Student: The target is a nitrilase-related carbon-nitrogen hydrolase from Halobacteria. The site spans several strands, nearby loops and part of a helix, and the design is a 66-residue minibinder.

Target sequence: MRMRQVATCQFEPAVGDTDSNIASIEKFARDLPDAVEFTVFPELCVTGYDLDIVQTQQFSIPGSMTERLSEVAHATETDLVVGLPEADGDSVYNSLVYISKSGVEATYRKQKLWGDEADQFDAGTTPVTVETSIGTLDYCCVTT

Starting binder: MRRYTPEELRELLDGFGVPYEIDEDGRVVVVDLPEDFSFDDPEFERDRRVLARLFSYAGVPFRVVD

In silico complex, binder last:
Amino acid sequence: MRMRQVATCQFEPAVGDTDSNIASIEKFARDLPDAVEFTVFPELCVTGYDLDIVQTQQFSIPGSMTERLSEVAHATETDLVVGLPEADGDSVYNSLVYISKSGVEATYRKQKLWGDEADQFDAGTTPVTVETSIGTLDYCCVTT
Amino acid sequence: MRRYTPEELRELLDGFGVPYEIDEDGRVVVVDLPEDFSFDDPEFERDRRVLARLFSYAGVPFRVVD
């Protein structure tokens, strides 16, 4: 009987140490059961949640960081939902990516910014959906 | 972003009756879904609500579509 599974992982990111954070993502993804379709990791987990570090650590999407994450998805045979700061021109977004072994499948930019986030990030303006093997995920603004 | 404790995660998941496993440190939760589960199927509204709550604690904005 085929089982479908989804996972979440709430590891504690090392602020500013992206290599350590990617290694943690890989470690947790590798230890998951084979039936896990995708795994959700914490907001901004690539850098850690620190609004000062975001000023110096930002990533193009797609780019070298999402390529590393896609290699992790390939090696662990699970899709990854990962948060990271996104640079696009002069704008910086608090972005959430759905990553498969084929690359970035969708990018959601946080629309409702809280407190000091509005000083560091631009707000996204578009809700995003991603098609998964178990249906459509609808990324939208997190309320209250 | 507030992280659930292992006890809070167990209470959430037990309350919905969804089969799950949680690691020793409470960092990884694996949720079992029905074989025919789909986010698009209204029959699985309870399972979707569990997942939406669980994803929100990871900071992922997931909305259950009406």
């Amino acid at each position: 009987m085929r089982m479908r599974q989804v996972a979440t992982c709430q590891f504690e990111p090392a602020v500013g140490d992206t290599d350590s954070n990617i290694a943690s993502i890989e470690k947790f993804a590798r230890d998951l059961p084979d039936a896990v379709e995708f795994t959700v990791f914490p907001e901004l987990c690539v850098t850690g949640y620190d609004l000062d570090i975001v000023q110096t650590q930002q990533f193009s999407i797609p780019g070298s960081m999402t390529e590393r994450l896609s290699e992790v998805a390939h090696a662990t045979e699970t899709d990854l939902v990962v948060g990271l700061p996104e640079a696009d021109g002069d704008s910086v977004y608090n972005s959430l990516v759905y990553i498969s072994k084929s690359g970035v499948e969708a990018t959601y930019r946080k629309q409702k910014l809280w407190g000091d986030e509005a000083d560091q990030f631009d707000a996204g303006t578009t809700p995003v959906t991603v098609e998964t093997s178990i249906g459509t995920l609808d990324y939208c603004c997190v309320t209250t | 972003m507030r992280r659930y404790t292992p006890e809070e995660l167990r209470e959430l998941l037990d309350g919905f009756g969804v089969p799950y496993e949680i690691d020793e440190d409470g960092r990884v939760v694996v949720v079992d879904l029905p074989e025919d589960f789909s986010f698009d199927d209204p029959e699985f509204e309870r399972d979707r609500r569990v997942l939406a709550r669980l994803f929100s604690y990871a900071g992922v904005p997931f909305r259950v579509v009406d």

How do they meet?

Tutor: The binder's second strand pairs with the target strand running through Arg4, Val6 and Thr8. Its second helix and loops cover a hydrophobic patch that includes target Phe38, Val40, Ile134 and Leu137. All structures here are predicted, and the binding outcomes are computed from them, not measured. Each mutant is built on and compared with the incumbent, the best design so far.

Student: What do E35R and R63N do to the starting binder?

Tutor: They are predicted to be neutral. Binder Arg35 still rests against target Met1 but loses the backbone hydrogen bond to Arg4. Binder Asn63 keeps both the packing on target Cys140 and the main-chain bond to Asp138, which needs no particular side chain.

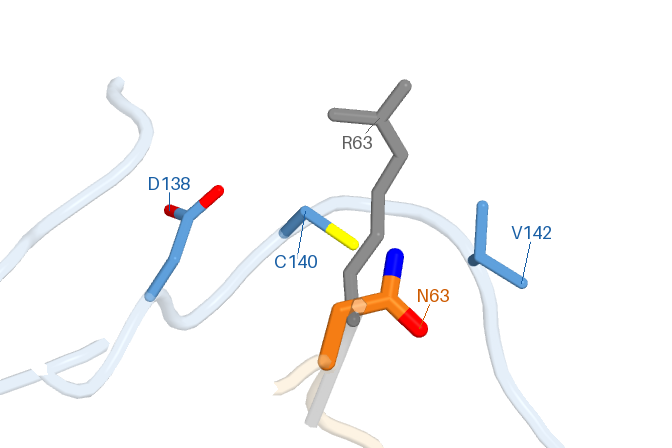
R63N near target Asp138, Cys140 and Val142, with the old side chain gray, the new one orange and target residues blue. Dashes in these pictures mark polar contacts in a single prediction; the text follows the consensus of the predictions, so the two can differ.

Student: And D32Q with Y57N?

Tutor: Affinity is expected to stay about the same. In the binder's strand, Gln32 trades aspartate's hydrogen bond to target Gln5 for packing, and remains against Met3. Helix position 57 only grazes target Gln10 either way. Binder Arg3 loses its salt bridge to target Glu12, apparently at little cost.

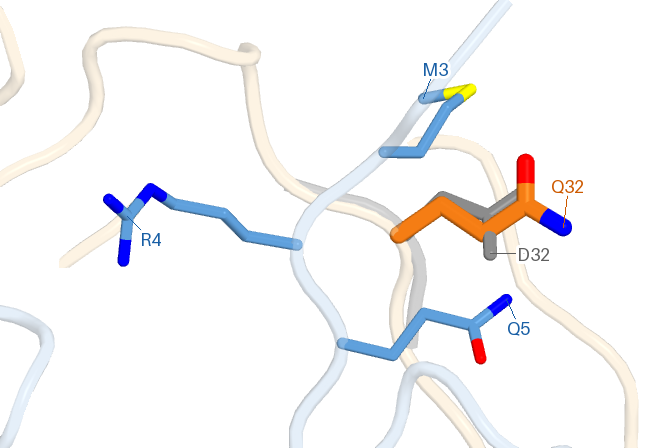
D32Q beside target Met3, Arg4 and Gln5.

Student: What about D40T and G59P?

Tutor: That mutant is predicted to be deleterious. Binder Asp40 hydrogen bonds to the backbone and side chain of target Thr136, whereas threonine finds no lasting contact. Binder Pro59 gains packing on target Pro42 and Glu43, but binder Phe37 and Phe39 lose contacts with target Ile134. Loosening that loop may outweigh the gain.

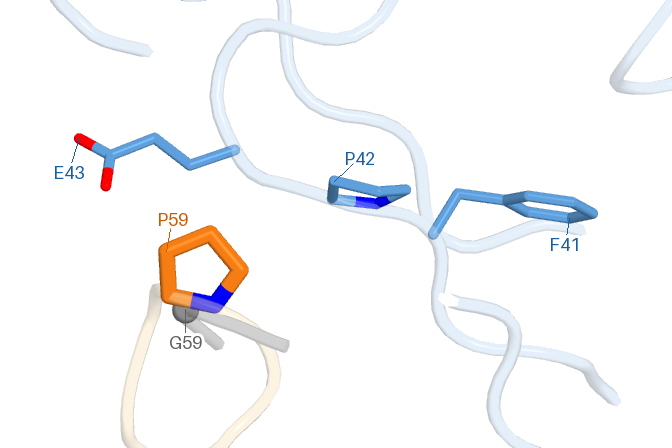
G59P beside target Phe41, Pro42 and Glu43.

Student: How do Y4L and F39L fare?

Tutor: The prediction is neutral. Binder Tyr4 has only a glancing contact with target Gln10 to lose. Binder Leu39 gives up target Phe38 but keeps the backbone bond to Ile134 and packs from there to Leu137, so a smaller hydrophobic side chain seems adequate.

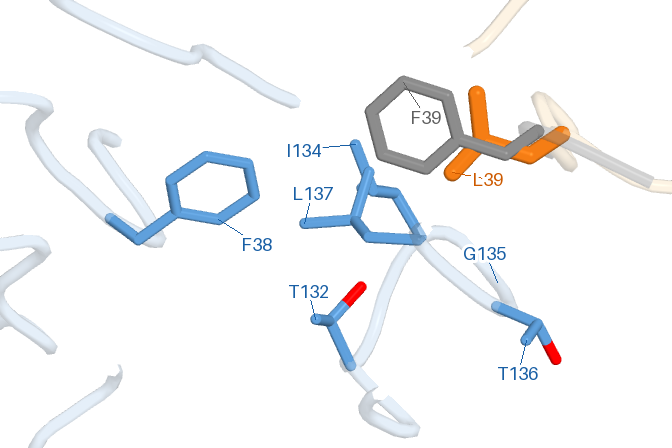
F39L among target Phe38, Ile134, Gly135, Thr136 and Leu137.

Student: Suppose the mutations are R27H and R63F?

Tutor: They are expected to leave affinity much as it is. Binder His27 preserves the backbone bond to target Gln10 and the packing on Phe28. Binder Phe63 leaves target Cys140 but retains the backbone bond to Asp138. Both loop positions appear to work largely through their main chains.

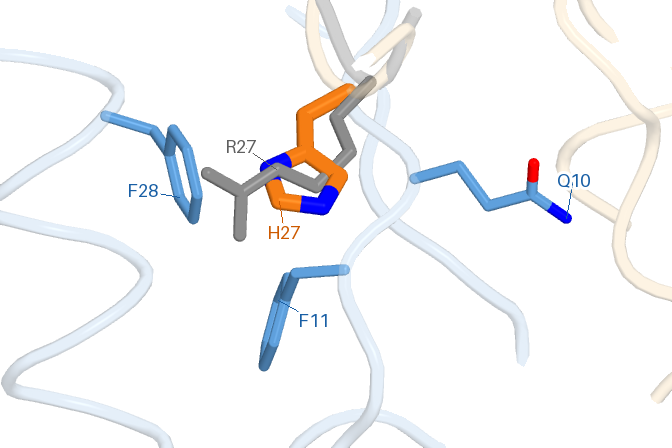
R27H with target Gln10, Phe11 and Phe28.

Student: And P61K with V65G?

Tutor: This pair is also predicted to be neutral. Binder Pro61 lies against target Val142, while lysine merely brushes target Trp114. Glycine at 65 removes the packing on target Asp138. These contacts near the binder's end look dispensable.

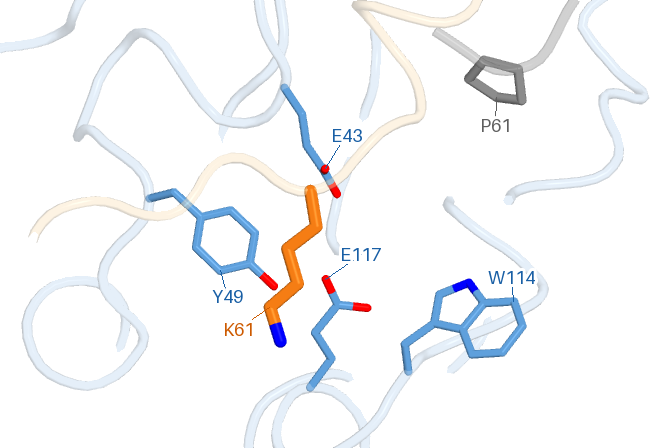
P61K near target Glu43, Tyr49, Trp114 and Glu117, with the old binder overlaid on the new pose.

Student: What comes of V28L and F37Y?

Tutor: They are expected to reduce affinity. In the binder's strand, Leu28 stays on target Cys9 but shifts from Phe28 to Leu32. Binder Tyr37 keeps phenylalanine's contacts with target Arg4 and Ile134. Valine may fit its spot more closely, though the added hydroxyl at 37 could also matter.

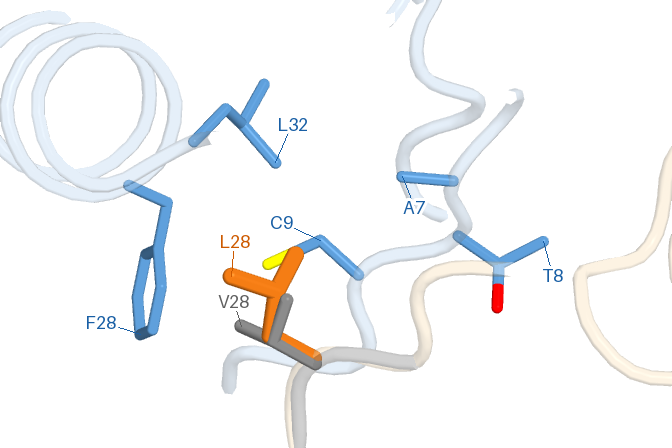
V28L among target Ala7, Cys9, Phe28 and Leu32.

Student: How about L33Y and P61I?

Tutor: That combination is predicted to be strongly deleterious. Binder Tyr33 keeps the strand's bond to target Arg4 and still meets Val6, but its packing moves from Arg4 to Ile134, and nearby contacts rearrange. Binder Ile61 stays on target Val142 and adds a backbone bond to Cys140. The bulky ring is the likelier cause, although it is not tested alone.

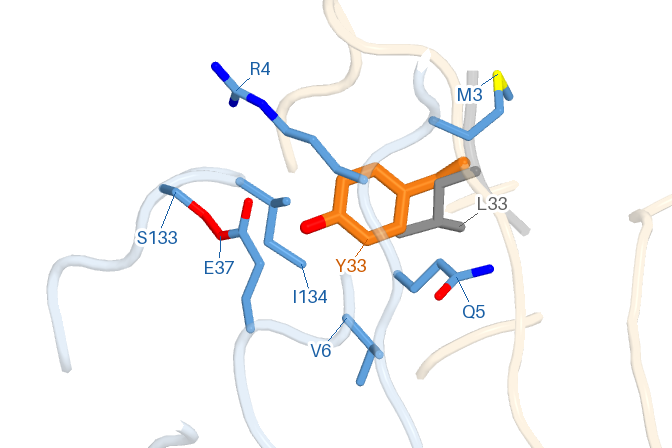
L33Y with target Arg4, Val6 and Ile134.

Student: What do E35Y and L54Q give?

Tutor: Reduced affinity is expected. Binder Tyr35 remains on target Met1 without the bond to Arg4, as arginine does in a neutral mutant. That casts suspicion on Gln54 in the binder's helix. It packs against target Thr8 and gains a hydrogen bond to the Val6 backbone, but this may not repay the cost of taking an amide out of water.

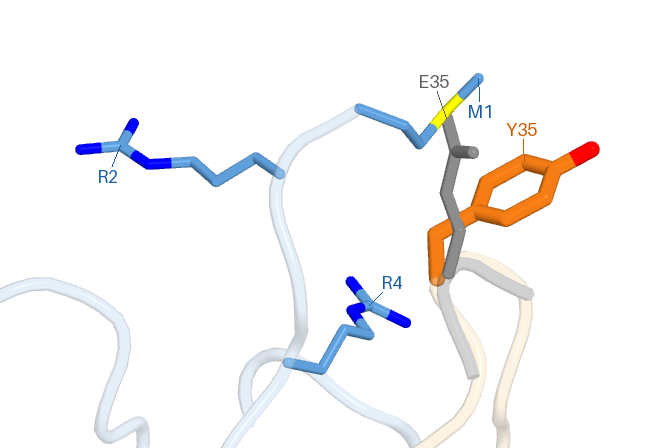
E35Y beside target Met1, Arg2 and Arg4.

Student: And R3N together with V30S?

Tutor: They are expected to reduce affinity sharply, and the binder can no longer be placed reliably. In the incumbent, Arg3 engages target Gln10 and Glu12, while Val30 nestles against target Gln5 and Pro33. Serine offers less nonpolar surface and favors strands less than valine, a possible cause, but the new contacts are unknown.

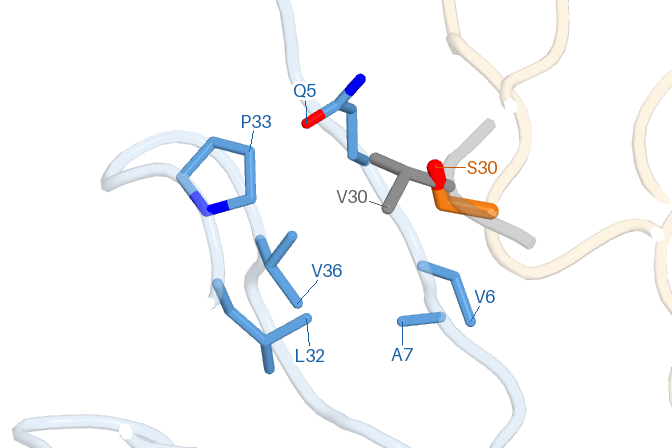
V30S with target Gln5, Pro33 and Val36.

Student: What if R3N comes with F55E instead?

Tutor: This is predicted to be deleterious, though less severely. Binder Asn3 hardly reaches target Gln10. In the binder's helix, Phe55 covers target Thr8, Phe38 and Val40, whereas glutamate holds no stable contact. A charge probably suits that greasy patch poorly, but R3N may share the blame.

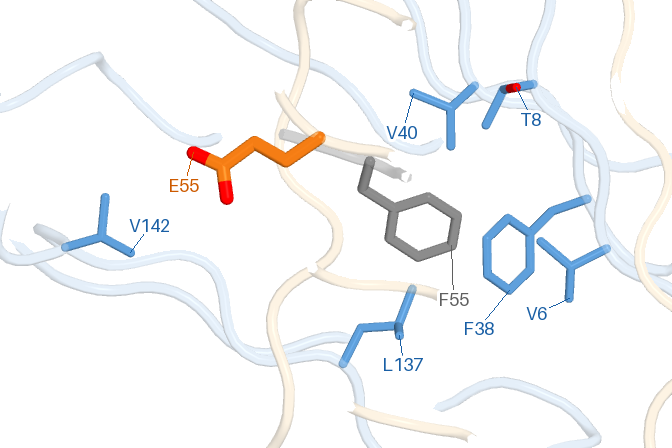
F55E facing target Thr8, Phe38, Val40 and Leu137.

Student: How do D32E and P61D compare with the incumbent?

Tutor: They are predicted to be neutral. Binder Glu32 lies against target Met3 and Gln5 without the old hydrogen bond, as glutamine does. Binder Asp61 keeps the contact with target Val142, so this loop position seems to accept either charge.

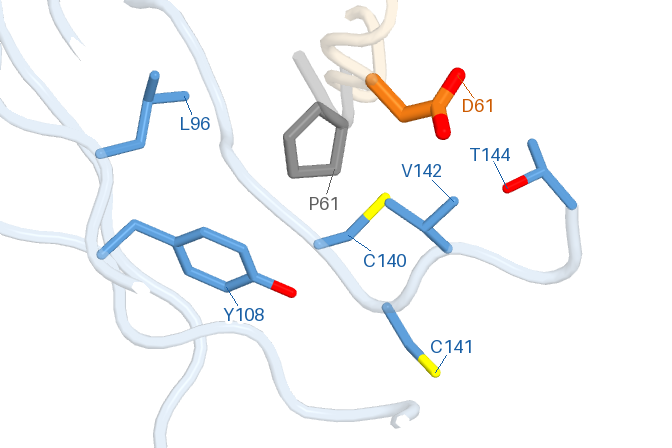
P61D near target Leu96, Cys140 and Val142.

Student: What happens with V31H and L33Q?

Tutor: A large reduction in affinity is expected, and no trustworthy bound arrangement emerges. Binder Val31 and Leu33 ordinarily pair with the backbones of target Val6 and Arg4, with leucine also packing against both. More polar side chains here may undermine the pairing strand.

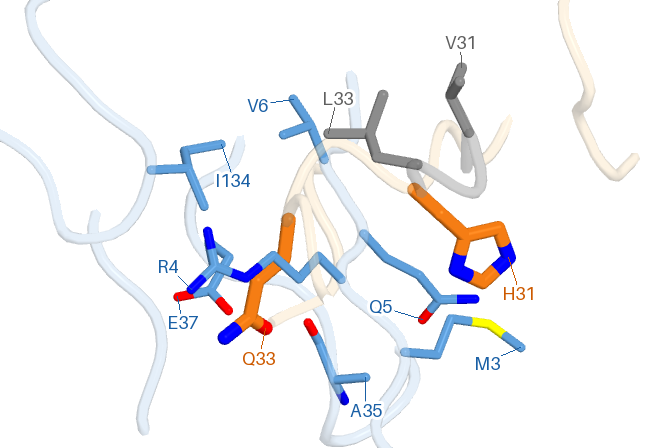
L33Q and V31H near target Arg4, Gln5 and Val6, with the mutant overlaid on the earlier design's pose.

Student: And L33I with A58G?

Tutor: The mutant is predicted to be deleterious. Binder Ile33 keeps leucine's contacts and adds target Ile134. Gly58, in the binder's helix, loses alanine's faint contacts with target Gln10 and Val40. Other contacts come and go, and none clearly explains the result.

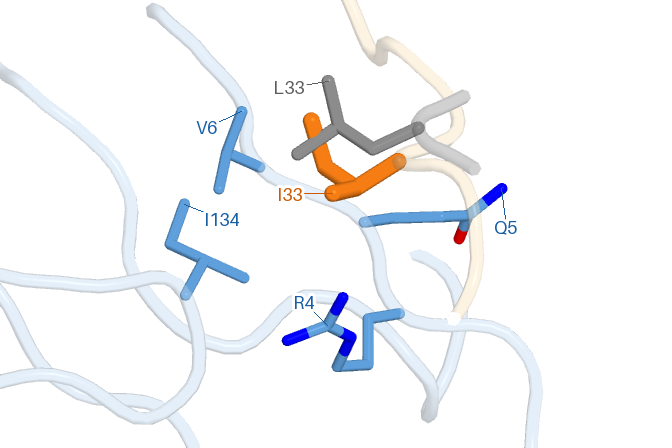
L33I beside target Arg4, Gln5, Val6 and Ile134.

Student: What about A58V and F62V?

Tutor: They are expected to enhance affinity, and this mutant replaces the starting design as incumbent. Where alanine only skims the surface, binder Val58 packs against target Gln10, Val40 and Phe41 and forms a backbone bond with Glu43. Binder Val62 keeps target Leu137 and adds Tyr139. Filling spare room at 58 is a plausible reason, though either mutation could contribute.

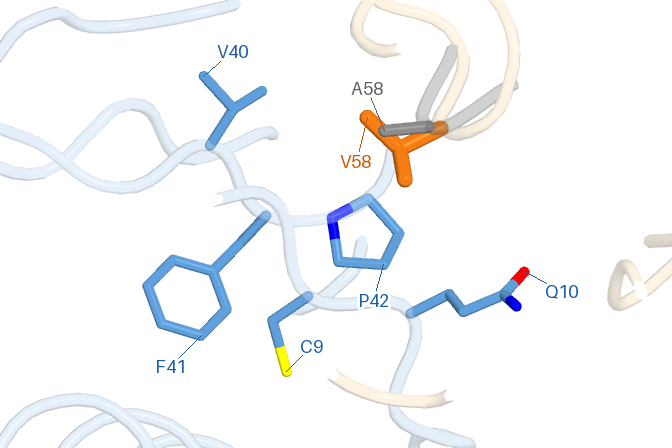
A58V among target Gln10, Val40, Phe41 and Pro42.

Student: With those valines carried forward, what do G26S and V31H do?

Tutor: They are predicted to be strongly deleterious. Binder Ser26 loses glycine's backbone bond to target Gln10, perhaps because the loop needs glycine's flexibility. Binder His31 still pairs with target Val6. Both mutants containing V31H fare very poorly, so valine may support the strand itself, but neither isolates it.

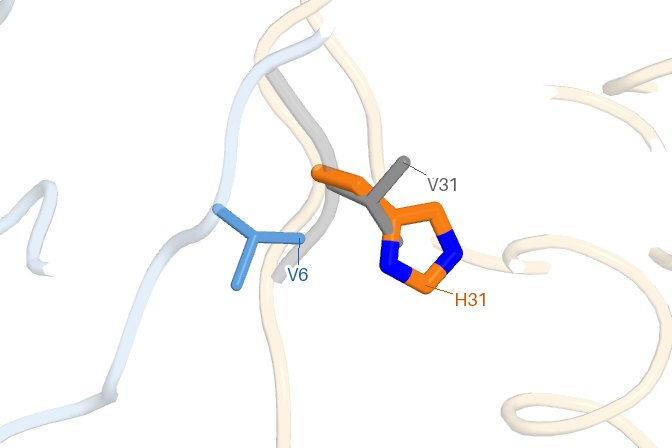
V31H opposite target Val6.

Student: And F37L with L54N?

Tutor: Affinity is expected to fall steeply. Binder Leu37 loses the backbone bond to target Arg4 and scarcely reaches Ile134, while nearby binder Asp40 loses its bond to the backbone of target Thr136. Binder Asn54 gains a hydrogen bond to target Thr8. As with glutamine there, a new polar contact does not guarantee a better design.

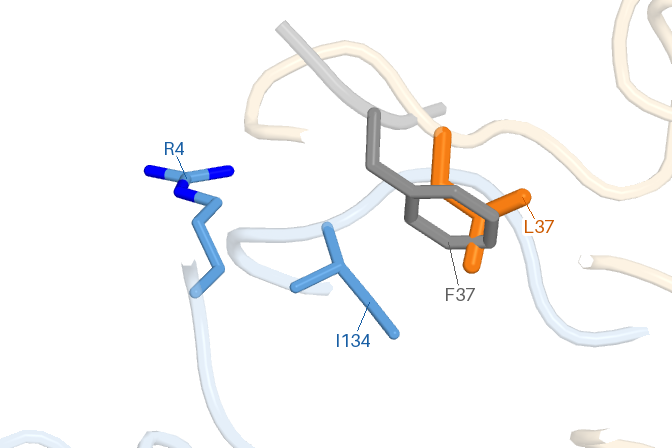
F37L with target Arg4 and Ile134.

Student: How do E35N and F55W turn out?

Tutor: They are predicted to be beneficial, and both join the incumbent. Binder Trp55 keeps target Thr8, Phe38 and Val40, gives up Val6, reaches Ile134 and Leu137, and hydrogen bonds to Thr8. The larger ring plausibly covers the patch better while offering a hydrogen bond donor. Binder Asn35 exchanges packing on target Met1 for a backbone bond, so the credit cannot be divided.

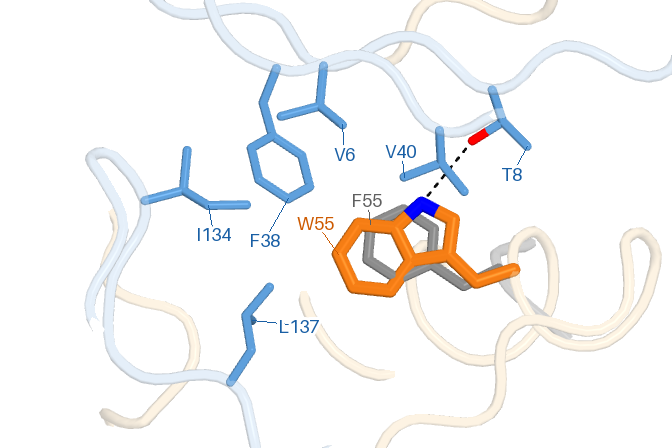
F55W among target Thr8, Phe38, Val40, Ile134 and Leu137.

Student: What about R27K and V28I?

Tutor: These are expected to reduce affinity. Binder Lys27 still meets target Gln10 and Phe28, and binder Ile28 still meets target Cys9 and Phe28, so the local contacts offer no explanation. Since both mutants that enlarge Val28 lose ground, space there may be tight.

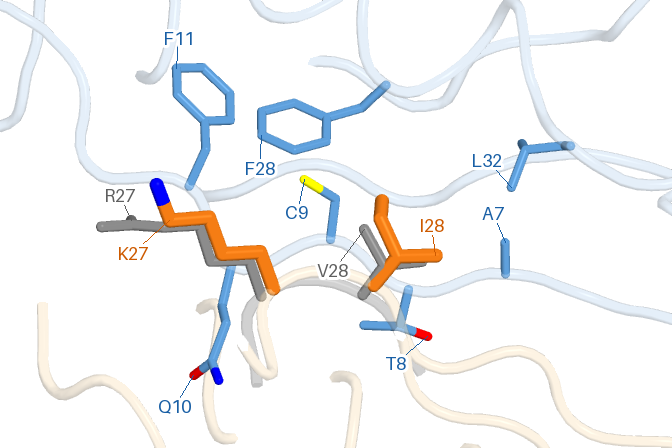
R27K and V28I near target Cys9, Gln10 and Phe28.

Student: Which design is best overall?

Tutor: The incumbent carrying E35N, F55W, A58V and F62V. It is expected to enhance affinity greatly over the start, and its interface is predicted with confidence.

Final binder: MRRYTPEELRELLDGFGVPYEIDEDGRVVVVDLPNDFSFDDPEFERDRRVLARLWSYVGVPVRVVD

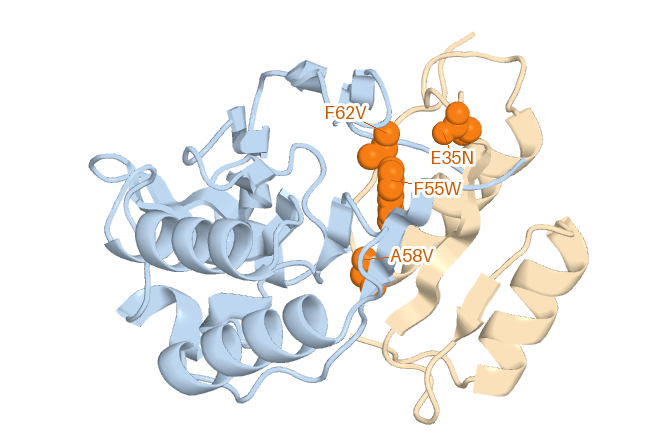
The whole final complex, with the target pale blue, the binder pale orange and side chains that differ from the start as orange spheres.

Student: So what does this target want from a binder?

Tutor: The predictions favor backbone pairing along target Arg4 to Gln10, supported by valines at binder positions 28, 30 and 31 and leucine at 33. They favor a large aromatic, tryptophan, at binder 55 over the hydrophobic patch, valine at 58 beside target Thr8, Gln10 and Pro42, and valine at 62 against target Leu137 and Tyr139. Binder Phe37, a hydrophobic residue at 39 and hydrogen-bonding Asp40 hold the target stretch from Ile134 to Leu137.

Binder positions 32, 61, 63 and 65 look more forgiving. The predictions argue against polar replacements for the strand's hydrophobic residues, larger side chains at 28, reshaping 33 or 37, amides at 54 and a negative charge at 55. Because the mutations all come in pairs, each preference for a single position remains an inference.